The site on the target, small archaeal modifier protein 2 from Sulfolobaceae, posed a mixed chemical problem. A strand offered backbone hydrogen-bonding groups, but its side chains interspersed valines with charged residues, and the end of a helix lay alongside. A binder had to accommodate polar and nonpolar groups at close quarters.

Target sequence: MKVTVNLIKESKVVEVEVDEGSTIRDLLKKIGYTPQGSVVLRGNTPVPEDERVRSNETLTVFLVATGG

Starting nanobody sequence: QVQLVESGGGLVQAGGSLRLSCAASGRLSSGSTMGWFRQAQGKEREFVATINSKRKLKYYTNSVKGRFTISRDDATNTVYLQMNSLKPEDTAIYYCAADDTGRRPIMTDEADFYYWGQGTQVTVSS

Backbone model:
């Protein structure tokens, strides 16, 4: 299934194919991010790493740092 | 040794479309990353789009999302850039790039690519 990821701080968009039943954690690993180091938004709502990805959705991902 | 040859550039009116092609001679694996960068006059070369077929990843710079589509024919090691809804700001020399090392999952920086084409001019008039 296809997912679009906006890497907002990098001004880049990733189109990723993942297997059905994939989680946010699986998606992050595929694009080279870690769950602990990332924030994932569905719209304006944070999504936990064990939630399933939805087909044809768009997610926003950015890295987090201490204090910011 | 790999050589990259671009084609498909030209002059087009705003709102129009072009399809760029880049054929690789020599050996590139399906695990390689191929893509496109562009350089407008007086500016630094910038990332446009890259594709890695084995990893099933396509990256785009945000300004081309929804307008440009990258694709690749792995049998011929030919990468394509379908450019729709062209704007004058898309005017640039477009360079094909490739890397066969697979060093990073995200390969969008100019420094990540070893092989480069000579470039093809795209001019979008208003």
């Amino acid at each position: 299934m296809k997912v679009t990821v906006n890497l907002i701080k990098e001004s880049k968009v990733v189109e990723v194919e993942v297997d059905e039943g994939s989680t946010i954690r699986d998606l992050l690993k595929k694009i080279g991010y870690t769950p602990q180091g990332s924030v994932v938004l569905r719209g304006n709502t944070p999504v936990p790493e064990d939630e399933r990805v939805r087909s044809n959705e768009t997610l926003t991902v950015f890295l987090v740092a201490t204090g910011g | 040794q790999v050589q990259l040859v671009e084609s498909g550039g030209g002059l087009v009116q705003a709102g129009g479309s072009l399809r760029l092609s880049c054929a690789a001679s020599g050996r590139l694996s399906s695990g390689s990353t191929m893509g496109w960068f562009r350089q407008a006059q007086g500016k630094e070369r910038e990332f446009v789009a890259t594709i890695n077929s084995k990893r099933k990843l396509k990256y785009y710079t945000n300004s081309v999302k929804g307008r440009f589509t990258i694709s690749r024919d792995d049998a011929t090691n030919t990468v394509y850039l379908q450019m729709n809804s062209l704007k004058p700001e898309d005017t640039a020399i477009y360079y094909c790039a490739a890397d066969d090392t697979g060093r990073r999952p995200i390969m969008t920086d100019e420094a990540d690519f070893y092989y480069w084409g000579q470039g093809t001019q795209v001019t979008v008039s208003s």

All structures and changes in binding reported here were predicted, not measured. Numbering ran sequentially along each chain, without an antibody scheme. The nanobody's CDR2 and adjoining framework initially paired with the target strand from S11 to E17, while CDR3 reached target K12, I31 and Y33. Each design was built on and compared with the best so far, termed the working design, and its edits were discarded unless noted. All edits were to the binder.

The first design combined R55T in CDR2 with T108M in CDR3. R55 had grazed target K30, while T108 had packed against target K12 and hydrogen-bonded to it. Predicted binding weakened relative to the working design. No reliable complex emerged. Methionine lacks threonine's hydroxyl, so loss of the bond to K12 was a possible cause.

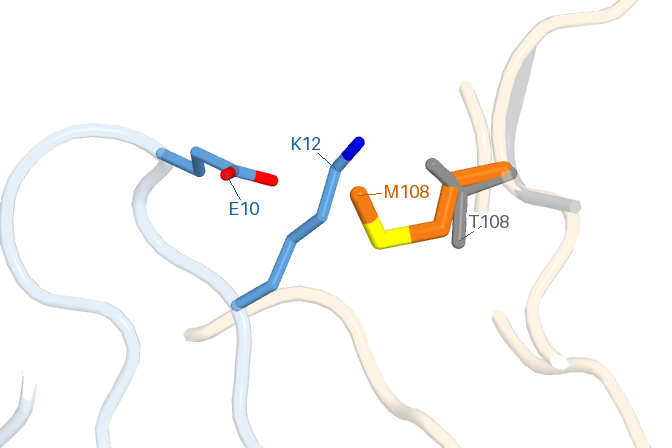
T108M overlaid on the earlier pose near target E10 and K12, with the old side chain gray, the new one orange and target residues blue. Each close-up shows one of several predicted models, with close polar atoms joined by dashes; the text counts only contacts that most of the models share.

L57V and K58R altered neighbouring CDR2 residues. L57 had rested on target V16, and K58 had paired with target E15 through the backbone. Under these edits, predicted binding was better, and both entered the working design. V57 still met V16, while R58 kept the backbone bond and added a salt bridge to E15. Arginine's broad guanidinium group suits a carboxylate and probably contributed, although it was not tested alone.

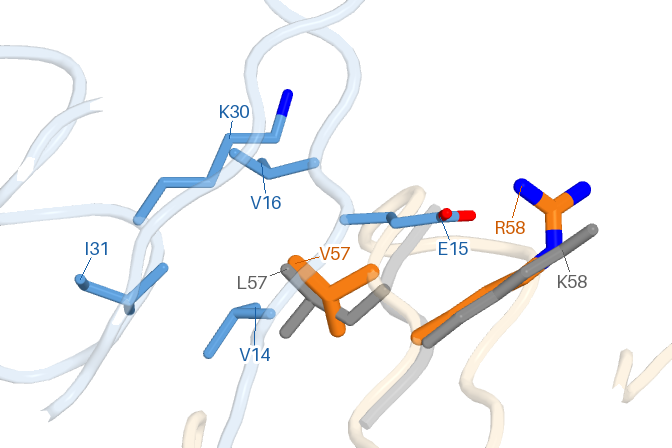
L57V and K58R beside target V14, E15 and V16.

K56R and Y59R also lay in CDR2. K56 had packed against target E17 and bonded to its backbone, and Y59 had covered target V14. With these edits made, the binder was expected to bind far worse. The complex could not be modelled reliably. Replacing an aromatic ring with a charge over a valine may have disrupted nonpolar packing.

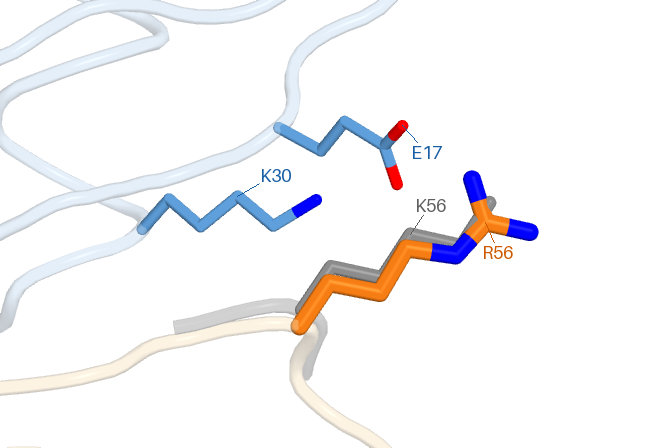
K56R near target E17 and K30.

R55F was paired with P105T in CDR3, where proline had lain against target G32. R55 had only skimmed K30. The prediction was for weaker binding than in the working design. Both new residues merely brushed target K30. The phenyl ring thus found little to cover, while removing proline cost the G32 contact and may have loosened the loop.

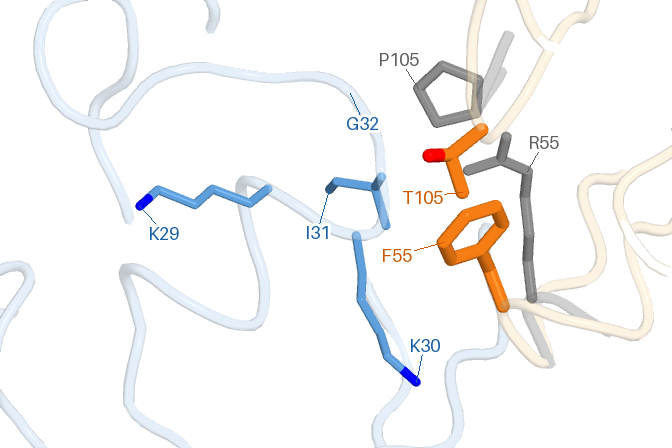
P105T and R55F near target K30, I31 and G32.

K56G removed the side chain lying against target E17, and R58K replaced the arginine that bridged to target E15. Under this pair, modelled binding was worse. Both backbone bonds survived, and R55 gained a hydrogen bond involving the backbone with target K30, but the E17 packing and E15 salt bridge disappeared. Backbone pairing apparently benefited from side-chain support.

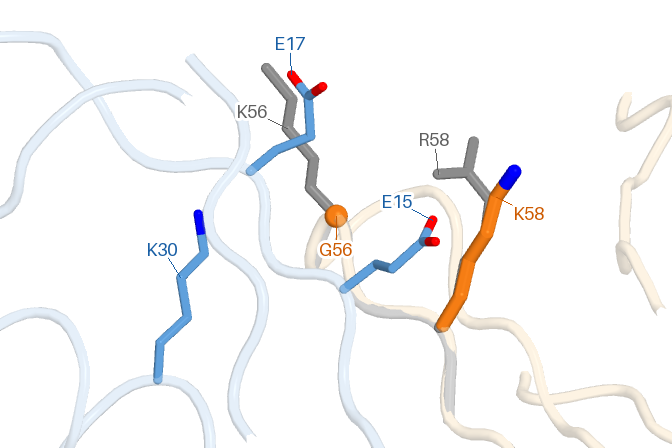
K56G and R58K beside target E15 and E17.

K56I and Y59H replaced the residues packed on target E17 and V14, respectively. If these were made, the prediction ran, the binder would bind far worse. No dependable pose was obtained. Isoleucine offered no positive charge near the glutamate, and histidine offered the valine a smaller, more polar ring; either could have mattered.

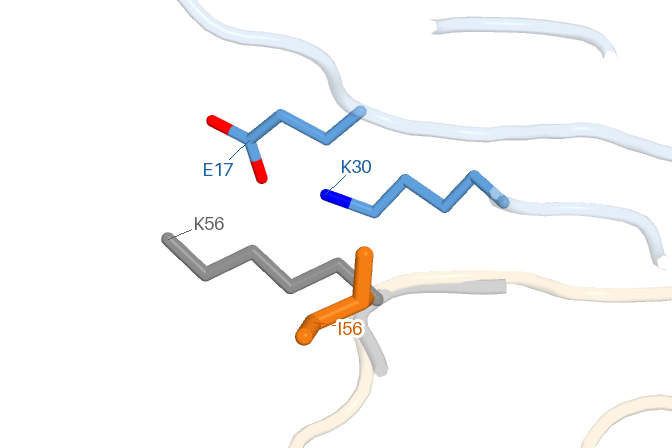
K56I overlaid on the earlier pose near target E17 and K30.

V57A shortened the side chain on target V16, while I106M changed a CDR3 residue nestled against target I31, G32 and Y33. Predicted binding was essentially unchanged, and the working design stood. A57 still reached V16, whereas M106 retained only the Y33 contact. The nonpolar packing of I106 therefore seemed dispensable, unless the edits had offset each other.

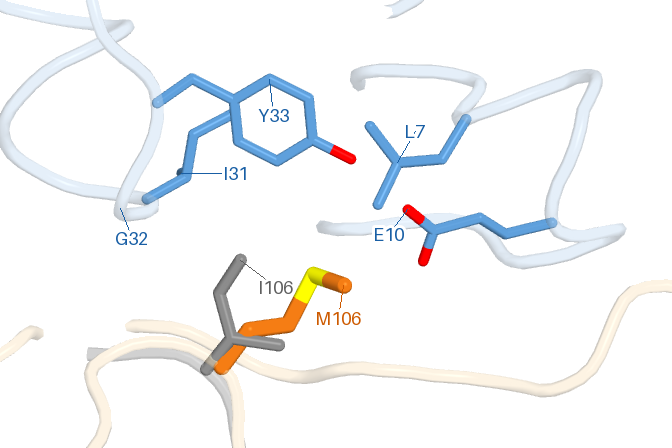
I106M near target I31, G32 and Y33.

R55Y and V57I changed the residue glancing off target K30 and the one contacting target V16. Under these edits, computed binding was worse. Y55 formed a hydrogen bond involving the backbone with K30, I57 packed against both V16 and K30, and binder K65 bonded to target N6. Binder P105, however, left target G32. The added contacts did not explain the decline, though CDR3 may have been displaced.

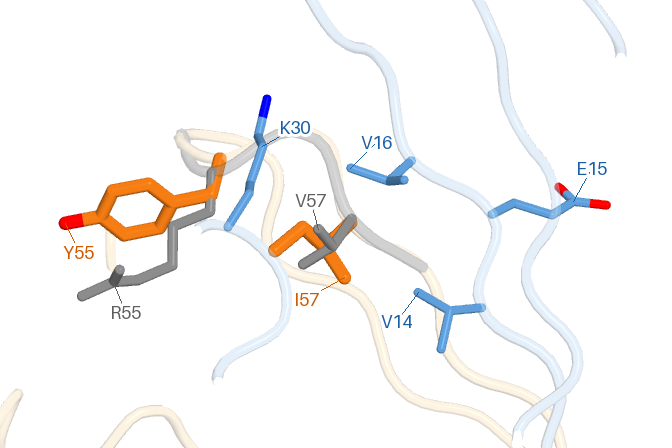
V57I and R55Y beside target V16 and K30.

K56W and Y59L exchanged the lysine against target E17 and the tyrosine over target V14. So edited, the binder was expected to bind worse. W56 preserved the E17 contacts, L59 packed on target K12 and V14, and binder N62 bonded to the K12 backbone. In CDR3, I106 lost target Y33 and T108 lost its hydrogen bond to K12, suggesting that repacking at the strand had carried a cost elsewhere.

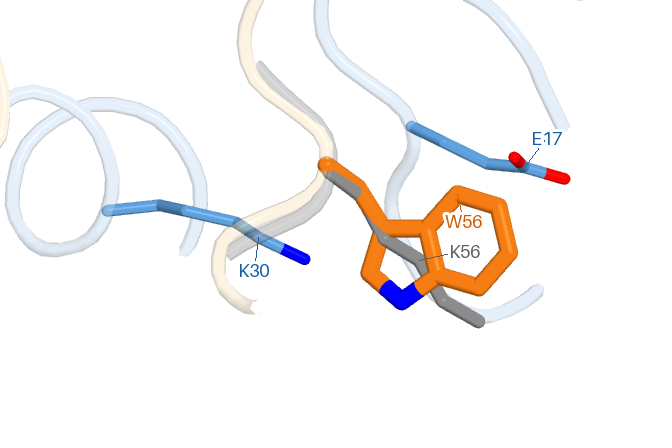
K56W near target E17 and K30.

K56Y and V57N replaced the side chains resting on target E17 and V16. Predicted binding weakened greatly relative to the working design. The binder could not be placed with confidence. Asparagine put a polar amide where nonpolar residues had met V16, a plausible penalty on top of losing the lysine.

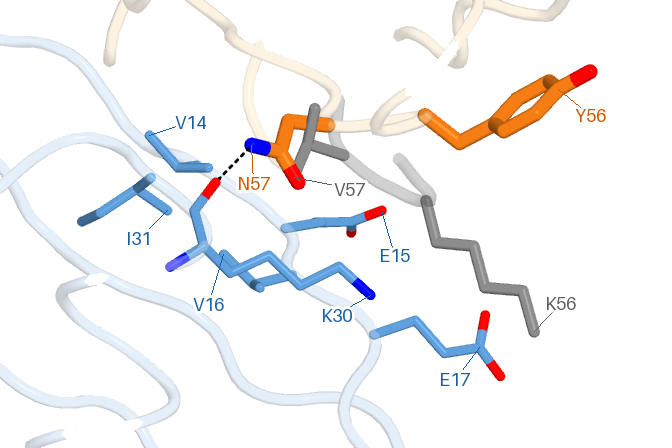
V57N and K56Y near target V16 and E17.

R55D altered the residue at the fringe of target K30, and R58Q the salt-bridge partner of target E15. Under these edits, predicted binding was far worse. No trustworthy complex resulted. Glutamine could not form the salt bridge, and the pair made CDR2 considerably less positive opposite target E15 and E17, which probably reduced attraction.

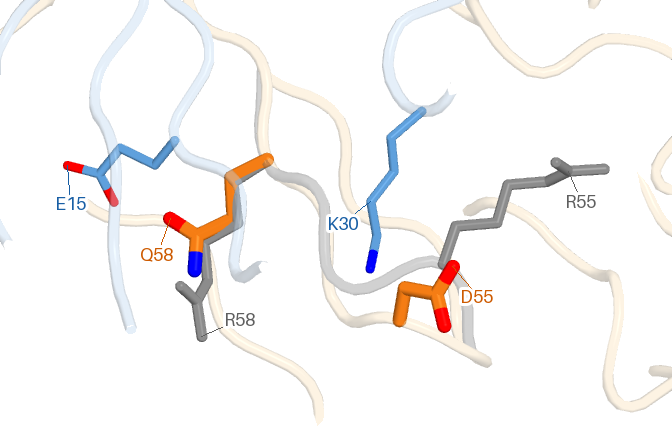
R58Q and R55D overlaid on the earlier pose near target E15 and K30.

R58L and Y59N changed the arginine paired with target E15 and the ring covering target V14. With both made, the binder was predicted to bind far worse. Its position remained unresolved. The likely fault was reversed chemistry, with a hydrocarbon assigned to the carboxylate and an amide to the valine.

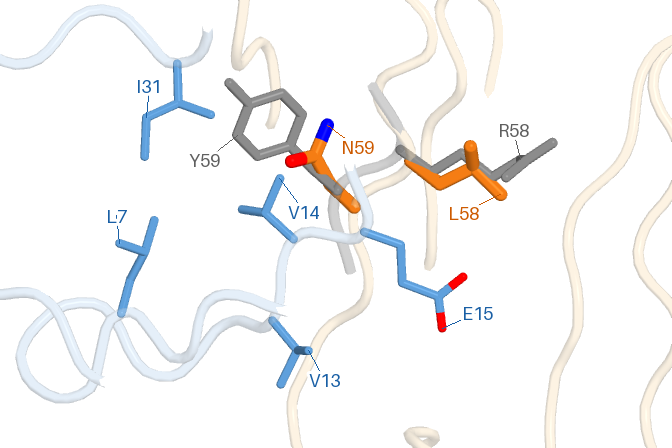
R58L and Y59N near target V14 and E15.

R55Q and I106Q replaced the arginine skirting target K30 and the isoleucine against target I31, G32 and Y33. Predicted binding improved, and both edits were carried forward. Q106 hydrogen-bonded to the I31 backbone, Q55 lightly touched target E17, and V57 drew away from V16. An amide suits exposed backbone at a helix end, and removing arginine may have eased repulsion from K30. The other replacements at 55 had accompanied predicted declines, however, so neither edit could be credited alone.

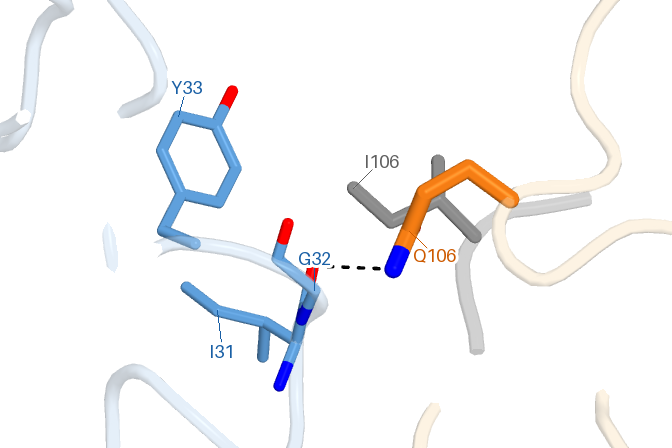
I106Q beside target I31, G32 and Y33.

Y59K and T108R replaced the tyrosine on target V14 and the threonine bonded to target K12. Under these edits, modelled binding was far worse. No credible pose was found. Both introduced positive charge, one over a nonpolar patch and the other beside a lysine, where repulsion was likely.

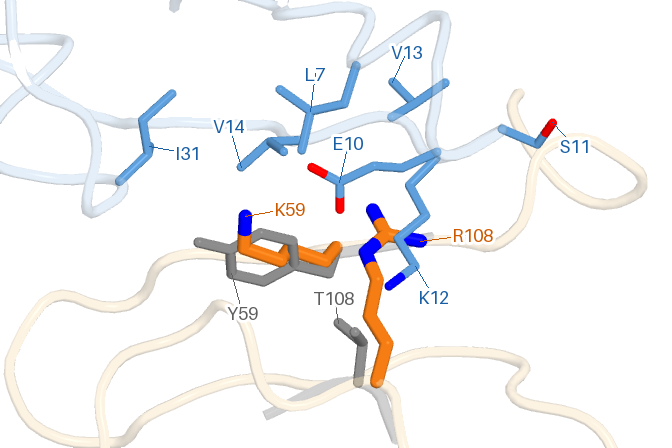
Y59K and T108R overlaid on the earlier pose near target K12 and V14.

K56H was combined with Y59L. In the working design, K56 had met target E17 through the backbone only, and Y59 had still covered V14. With this pair in place, the binder was expected to bind worse. H56 added packing and a hydrogen bond to E17, L59 kept the V14 contact, and Q106 packed on target I31. These contacts did not account for the result; losing lysine's charge or tyrosine's broad ring may have outweighed them.

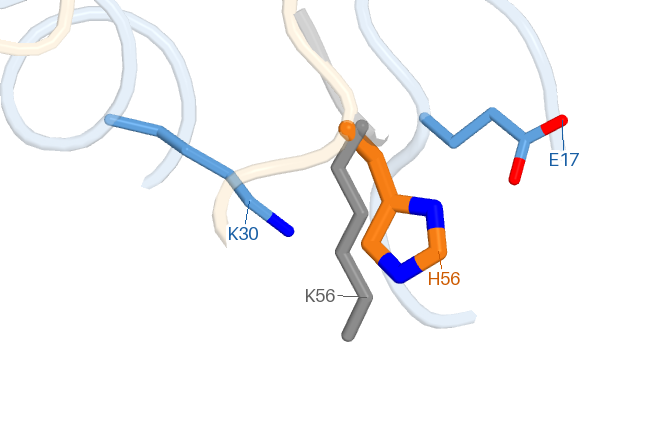
K56H near target E17 and K30.

V57L restored leucine where valine had been only loosely near target V14, E15, V16 and K30, and Q106D replaced the amide bonded to the target I31 backbone. Predicted binding improved relative to the working design, and both edits were kept. L57 packed on V14 and V16, and R58 regained a salt bridge to E15 that had lapsed. D106 formed a salt bridge with target K12, despite lying close to the like-charged E10. Fuller packing and charge pairing probably outweighed that repulsion.

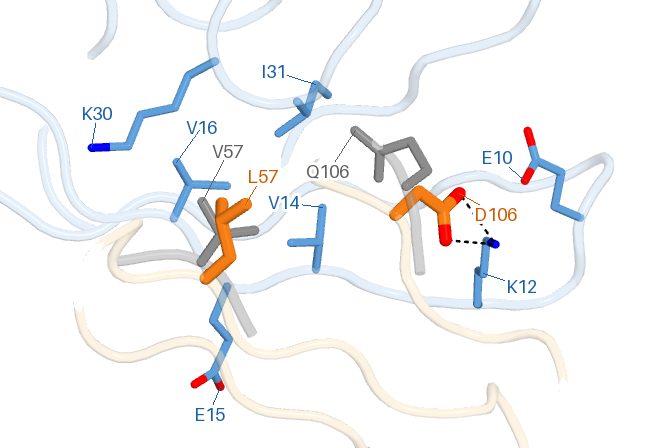
V57L and Q106D near target E10, K12, V14 and V16.

This design was the best overall. It differed from the start by R55Q, K58R and I106D, had a confidently modelled interface, and was predicted to bind far better.

Final sequence: QVQLVESGGGLVQAGGSLRLSCAASGRLSSGSTMGWFRQAQGKEREFVATINSKQKLRYYTNSVKGRFTISRDDATNTVYLQMNSLKPEDTAIYYCAADDTGRRPDMTDEADFYYWGQGTQVTVSS

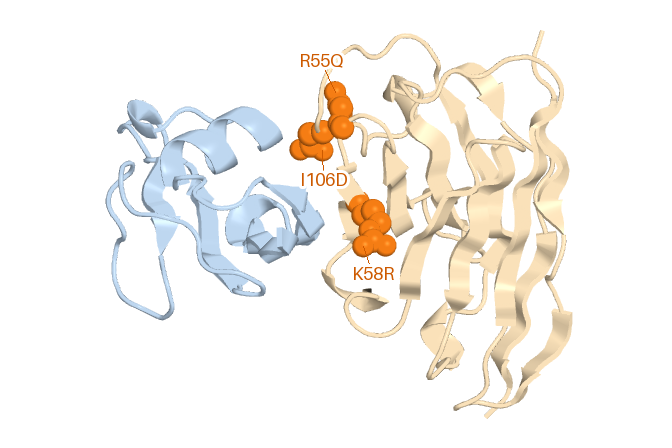
The final complex, with the target pale blue, the binder pale orange and side chains that differ from the start as orange spheres.

The predictions favored a binder that paired its backbone at K56, R58, Y60 and N62 with target E17, E15, V13 and S11, respectively. Along that strand, they favored lysine at 56 and arginine at 58 opposite the glutamates, with leucine at 57 and tyrosine at 59 over the valines, although smaller nonpolar residues were tolerated at 57. Target K12 was best served by packing from binder F47, a hydrogen bond from T108 and a carboxylate at 106. Near the helix, glutamine at 55 and proline at 105 were preferred.

Because edits came in pairs, these preferences remained inferences. The predictions argued against small polar or charged groups over V14 and V16, loss of positive charge opposite E15 and E17, aromatic residues at 55, and long side chains in place of T108.